Nanobody mutations at the surface of a phytocyanin domain

The target was the phytocyanin domain of early nodulin-like protein 8 from Arabidopsis thaliana, and the site spanned strands and neighbouring loops. The binder was a 119-residue nanobody, numbered sequentially rather than by an antibody scheme.

Target sequence: TLYKVGDLDAWGIPIDAKVYSKWPKSHSFKIGDSLLFLYPPSEDSLIQVTPSNFKSCNTKDPILYMNDGNSLFNLTQNGTLYFTSANPGHCTKYQKLLVSVGT

Starting binder: EVQLVESGGGLVKPGGSLRLSCAASGFTISKYAMFWFRQAPGKEREFVSAILTSGITVYADSVKGRFTISRDNAKNSLYLQMNSLRAEDTAVYYCVTDIIRGRRLYEYWGQGTLVTVSS

Co-folded model of the target and the binder:
């Protein structure tokens, strides 16, 4: 299944701090699913980070970096994935997403 | 204004092939992810396929290996090649794109083209 992250809120600094904490609760993610992040590429980005960097909003040295405006991430392993934006201030303004796969 | 116009639907026998087209205007198709959705009678709209700006393609499990999405940037058009058609593929097929304006995502849908798979 292909999921558009955030639905109509897309990927960005959310209008409500809870957008990205609530969105994943409405879905059951499994291996073979895909996440699609939609954003203006001149104004935002997508990074995968470690759990500690997710918590601290440390966006340096990410596991994965994308800035193409329609970033696709395939879910290939069980476990927890941590996403945010590399753009300054975006993570601390709650543009951060935790996805649990296989549960 | 953004417009999406589908064509190429029709009646086809099981096992047959059909090619859908979507003419886009009001935006440059290569700059946005493009989608095909379908809606069978009495059912909700379901995802069929997507092509990203990079050219990466995504397919629903039910059509993978039978359908191929493509685009022609010079003609600003999106296509869906449907092979090995089955009765369960009977639906109205929609061309869709998502455009971000300000801080909101807006979905644009064509009027749809009907595909009927029947003996």

Initially, binder F35, F47, L52 and V58 covered target L2, L36 and L72, while binder I100 and L105 met target L38 and nearby loops. Binder D98 and E107 formed salt bridges with target K4, and binder T53 hydrogen-bonded to target N70.

All structures and binding changes here were computed, not measured. Each mutant was made from, and compared with, the parent, meaning the best design so far. Residues are the binder's unless marked as the target's.

1. After T53->Y and V58->L in CDR2, the binder showed a large loss in predicted affinity. In the parent, T53 hydrogen-bonded to target N70, and V58 lay against target L2 and L72. The mutant could not be placed reliably, so neither mutation could be singled out.

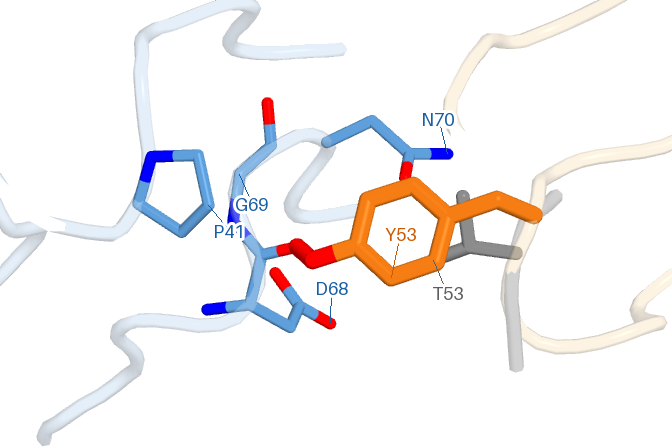
T53->Y beside target D68 and N70, with the old side chain gray, the new one orange and target residues blue. Only one of the repeated predictions is pictured each time, with dashes for its possible hydrogen bonds; the text counts only contacts that most of the models share.

2. The mutations modeled next were D98->A and G102->R in CDR3, and they appeared to impair binding severely. No dependable complex emerged. G102 had made no steady contact, whereas alanine removed the charge that paired D98 with target K4, making that the likelier cause.

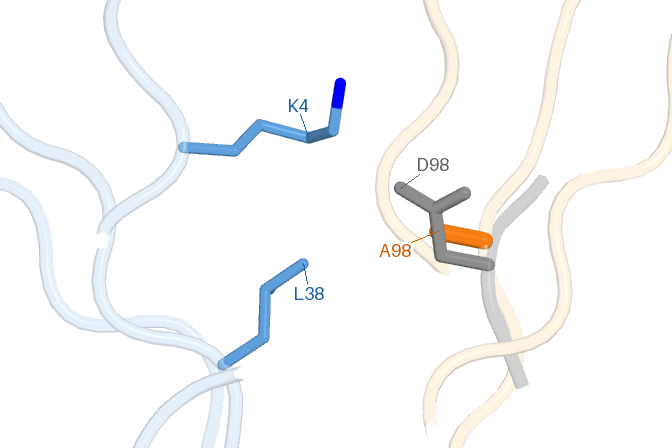
D98->A with target K4 and L38.

3. With D98->A and L105->T in place, the binder was predicted to bind far worse, and its position became uncertain. Besides removing the salt bridge, this shortened a leucine that had touched target L8, A10 and L38. Small, polar threonine would probably cover that nonpolar patch poorly.

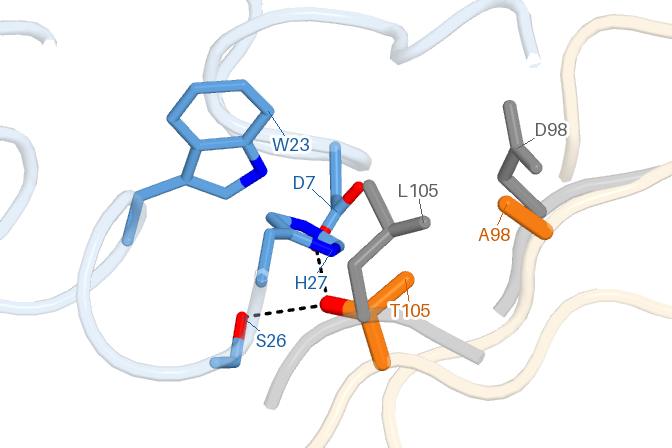
L105->T and D98->A, with the parent overlaid on the mutant's pose, near target D7, W23 and H27.

4. Relative to the parent, V58->E, D98->Y and R103->I seemed to disfavor the modeled complex. Y98 lay against target K4, L36 and L38 but formed no salt bridge. E58 lost target L2 while hydrogen-bonding to target N74, and I103 only grazed target I15. New contacts, including a salt bridge from R104 to target D9, apparently did not repay the losses.

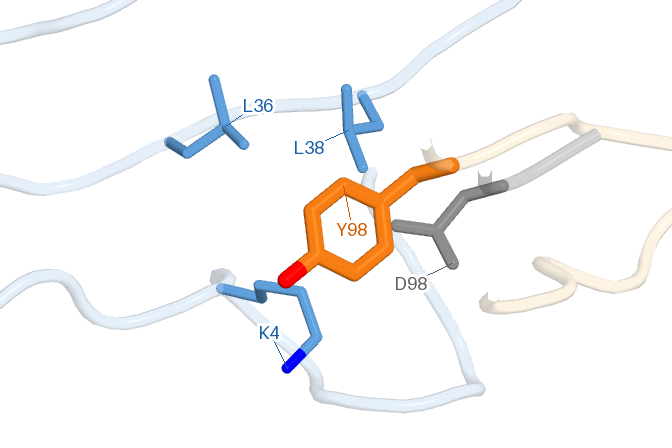
D98->Y with target K4, L36 and L38.

5. The affinity of the A33->H, R103->Y and E107->F mutant was estimated to be far lower than the parent's. E107 had paired with target K4, which phenylalanine cannot do through charge, while A33 and R103 had made little contact. Without a trustworthy structure, the lost salt bridge remained only a suspect.

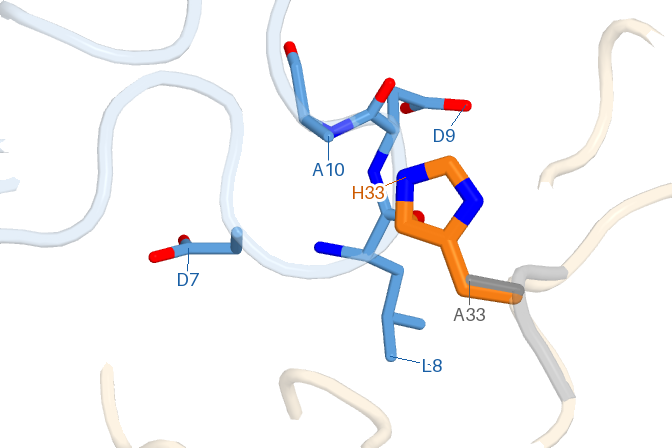
A33->H, with the parent overlaid on the mutant's pose, near target D7 through A10.

6. After A50->F, T53->L and R103->Y, computed affinity fell sharply, and no clear binding arrangement remained. A50 had just reached target L2. Leucine lacks the hydroxyl that T53 could offer target N70, and phenylalanine may have crowded position 50, but these effects were not separated.

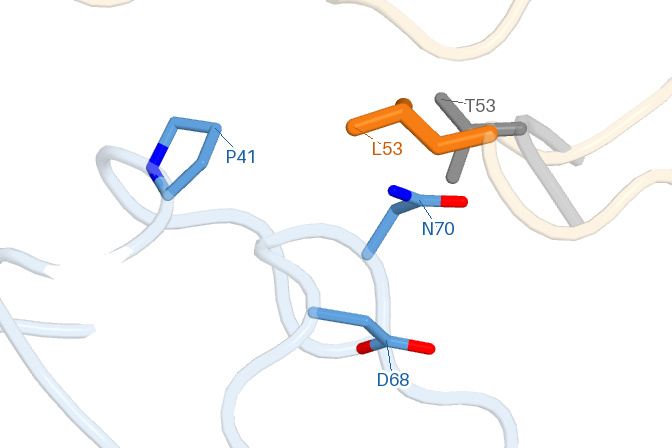
T53->L with target P41, D68 and N70.

7. Modeled alone, L52->Y appeared to impair binding greatly. L52, in CDR2, had rested on target L36 and L72. The mutant had no reliable placement, suggesting that a larger, rigid ring with a polar tip fitted these leucines poorly.

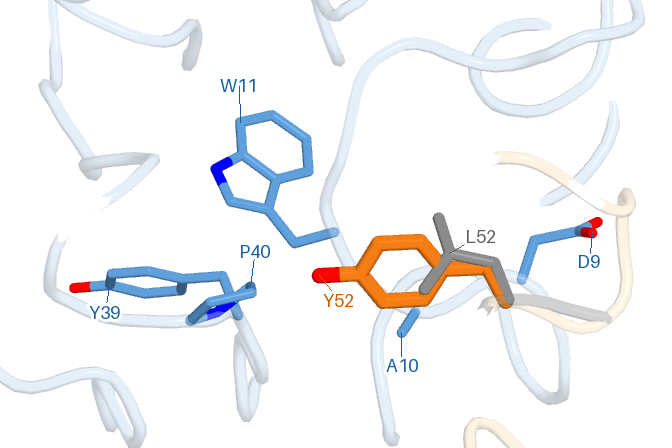
L52->Y, with the parent overlaid on the mutant's pose, near target W11, Y39 and P40.

8. With A33->V in CDR1, the binder was predicted to bind better, and this mutant became the parent. Alanine had brushed target N70, whereas valine lightly touched target L36 and L38, and L52 lost target L36. A little more nonpolar bulk may have suited the leucine surface, though such light contacts hardly explained the gain.

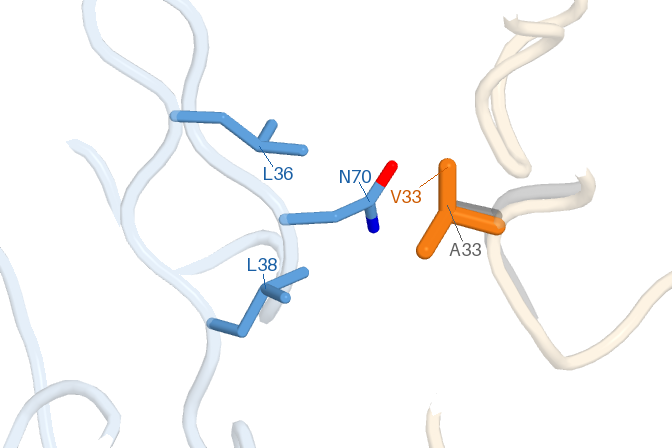
A33->V with target L36, L38 and N70.

9. Relative to the parent, V33->I, T53->K and L105->E seemed to disfavor the modeled complex strongly, leaving its geometry unresolved. Glutamate put a charge where leucine had met target L8, A10 and L38, and lysine replaced a partner of target N70. Either could have been costly, as could the added bulk at 33.

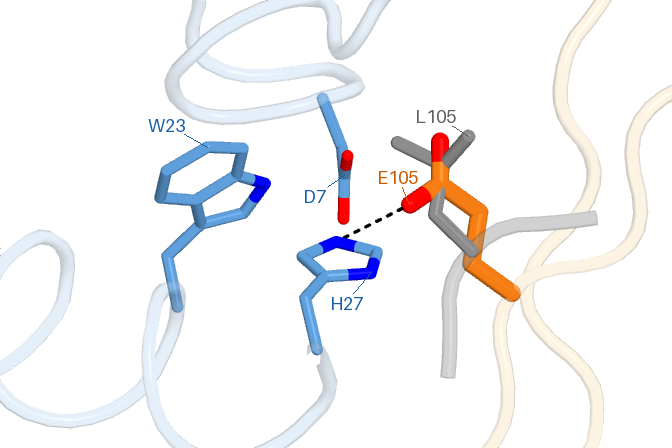
L105->E, with the parent overlaid on the mutant's pose, near target D7, W23 and H27.

10. The affinity of the I29->L, Y32->N and R103->G mutant was estimated to be far lower. R103 had leaned on target I15 in this parent, whereas glycine only skimmed target D9, and V58 lost target L72. Neither CDR1 position made steady contact before or after, so altered loop shape may have contributed.

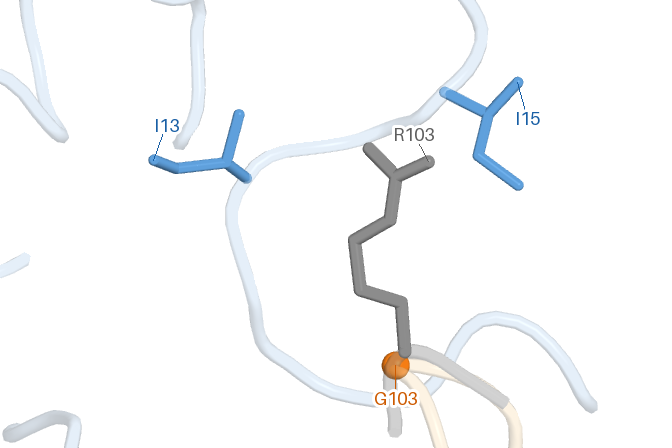
R103->G with target I13 and I15.

11. After T53->Q alone, the binder lost predicted affinity. Glutamine still hydrogen-bonded to target N70 but no longer nestled against it. F35 also lost target K4, although V33 gained target L38. Close fit therefore seemed to matter alongside hydrogen bonding.

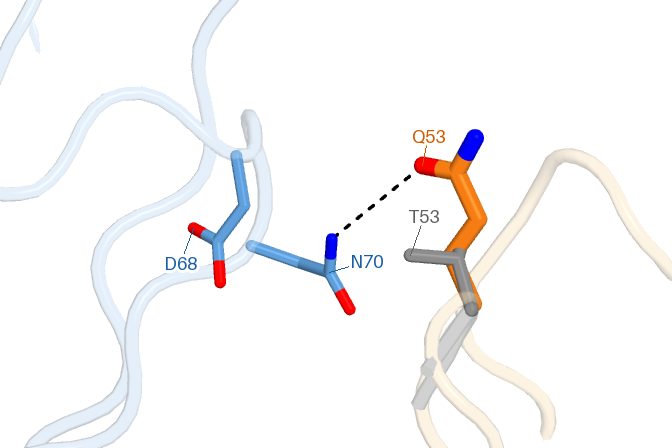
T53->Q with target D68 and N70.

12. Modeled together, T28->P, V33->A and S54->K appeared to leave binding about the same, and the parent was kept. K54 gained contact with target D68, P28 made no steady contact, and A33 brushed target L38 and N70. The lysine may have offset the loss of valine.

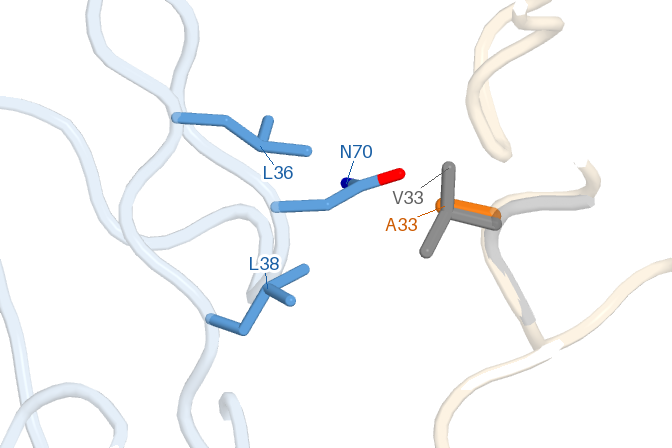
V33->A with target L36, L38 and N70.

13. With R103->I in place, the binder was expected to bind worse. Arginine had lain along target I15, whereas isoleucine scarcely reached it or target D9. A shorter, branched side chain seemed ill suited to this loop, despite added contacts from V33 and F35.

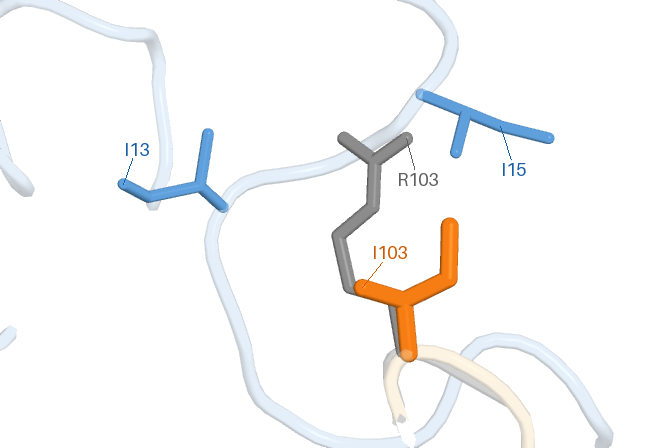
R103->I with target I13 and I15.

14. Relative to the parent, I100->P and G102->R seemed to favor the modeled complex, and both were carried forward. Proline kept isoleucine's contacts with target L38, Y39 and P40. R102 edged toward target P40 and E43, and R103 gained target I13. Adding proline and removing glycine could each have stiffened CDR3.

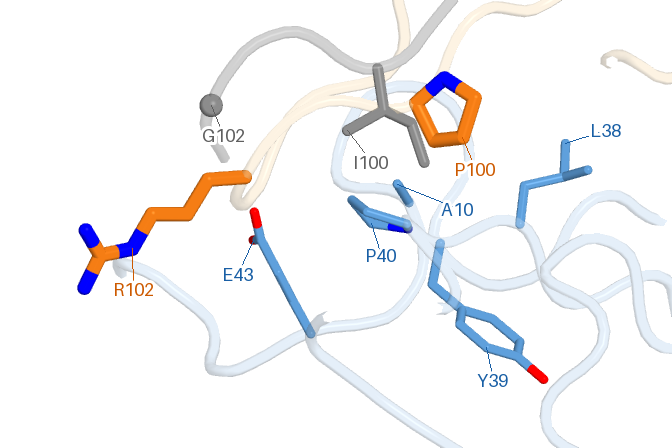
I100->P and G102->R with target L38, Y39, P40 and E43.

15. The affinity of the D98->A and P100->I mutant was estimated to be lower than the parent's. Isoleucine touched the same target residues as proline, but alanine lost the salt bridge to target K4 and most contact with target L38. A new bridge from R103 to target E43 apparently fell short of compensating.

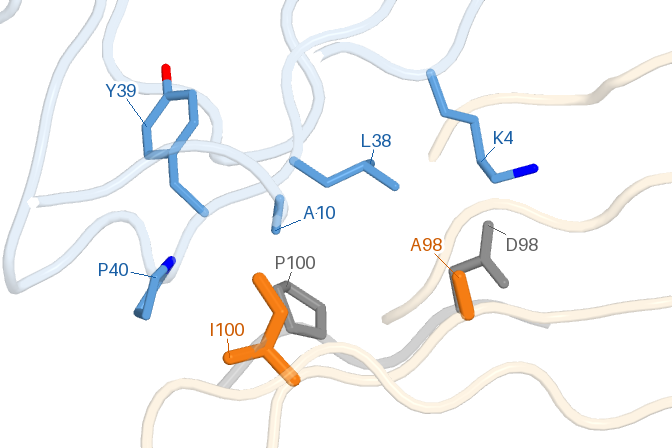
P100->I and D98->A with target K4, L38, Y39 and P40.

16. After T53->R, P100->F and R102->G, predicted affinity roughly matched that of the parent, which was retained. R53 stayed against target N70, kept its backbone hydrogen bond there and bonded to the backbone of target D68. F100 added target A10, but L105 lost target L38 and its backbone bond to target L8. Gains and losses plausibly cancelled.

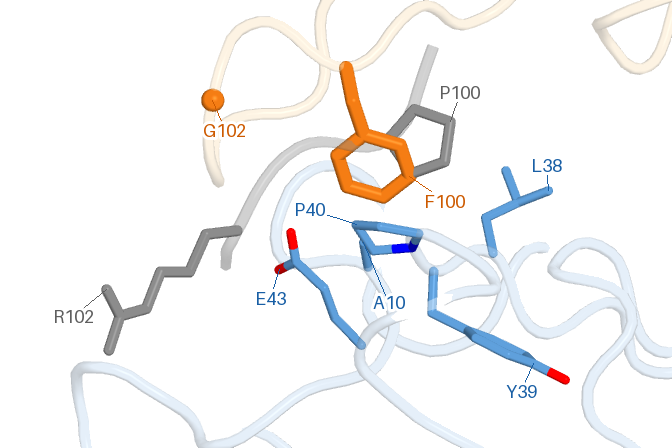
P100->F and R102->G with target A10, L38, P40 and E43.

17. Modeled together, A50->M, R101->Q and R103->Q appeared to enhance binding slightly, giving a new parent. Unlike alanine, flexible, nonpolar methionine settled on target L2 and L72, while V58 lost the latter. Q101 gave up a faint contact with target P40. Q103 touched target G12 and I13 without arginine's hydrogen bond to that backbone. No single mutation could be credited.

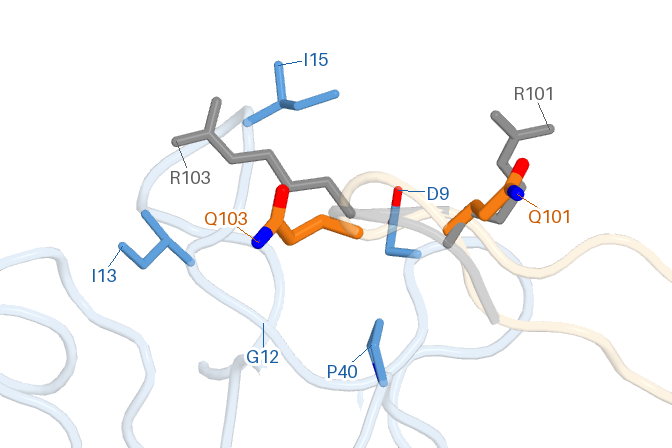
R103->Q and R101->Q with target G12, I13 and P40.

18. With V33->A, Q103->R and L105->G in place, the binder was predicted to bind far worse, with no well-defined complex. Earlier parents had carried A33 and R103, so suspicion fell on glycine, which removed the side chain covering target L8, A10 and L38 and may have loosened CDR3.

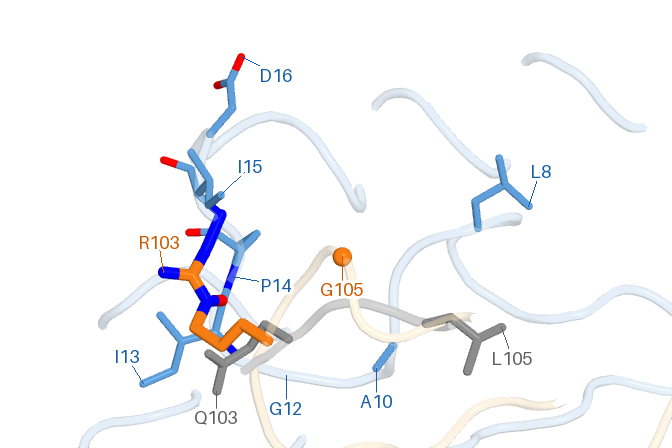
Q103->R and L105->G with target L8, A10, G12 and I13.

The best design was mutant 17, carrying A33->V, A50->M, I100->P, R101->Q, G102->R and R103->Q. It was predicted to bind far better than the starting binder, with a confidently modeled interface.

Final binder: EVQLVESGGGLVKPGGSLRLSCAASGFTISKYVMFWFRQAPGKEREFVSMILTSGITVYADSVKGRFTISRDNAKNSLYLQMNSLRAEDTAVYYCVTDIPQRQRLYEYWGQGTLVTVSS

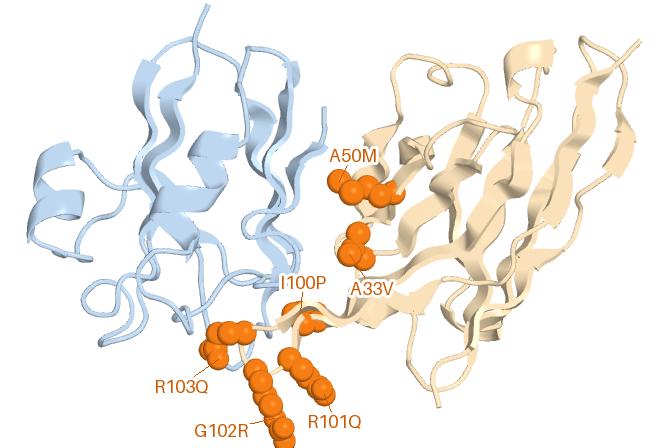
The final complex, with the target pale blue, the binder pale orange and side chains that differ from the start as orange spheres.

Overall, the predictions favored nonpolar cover for the target's leucines, flanked by polar partners. F35, F47, M50 and L52 covered target L2, L36 and L72, with valine preferred to alanine at nearby position 33. P100 met target L38 through P40, and L105 combined nonpolar contact with a backbone hydrogen bond to target L8. Acidic D98 and E107 paired with target K4, T53 fitted and hydrogen-bonded to target N70, and unbranched Q103 reached target G12 and I13.

The predictions disfavored tyrosine at 52, glutamine at 53 and isoleucine at 103, each tested alone. They also argued against removing either acid or making position 105 small or polar, although that evidence came only from combined mutations.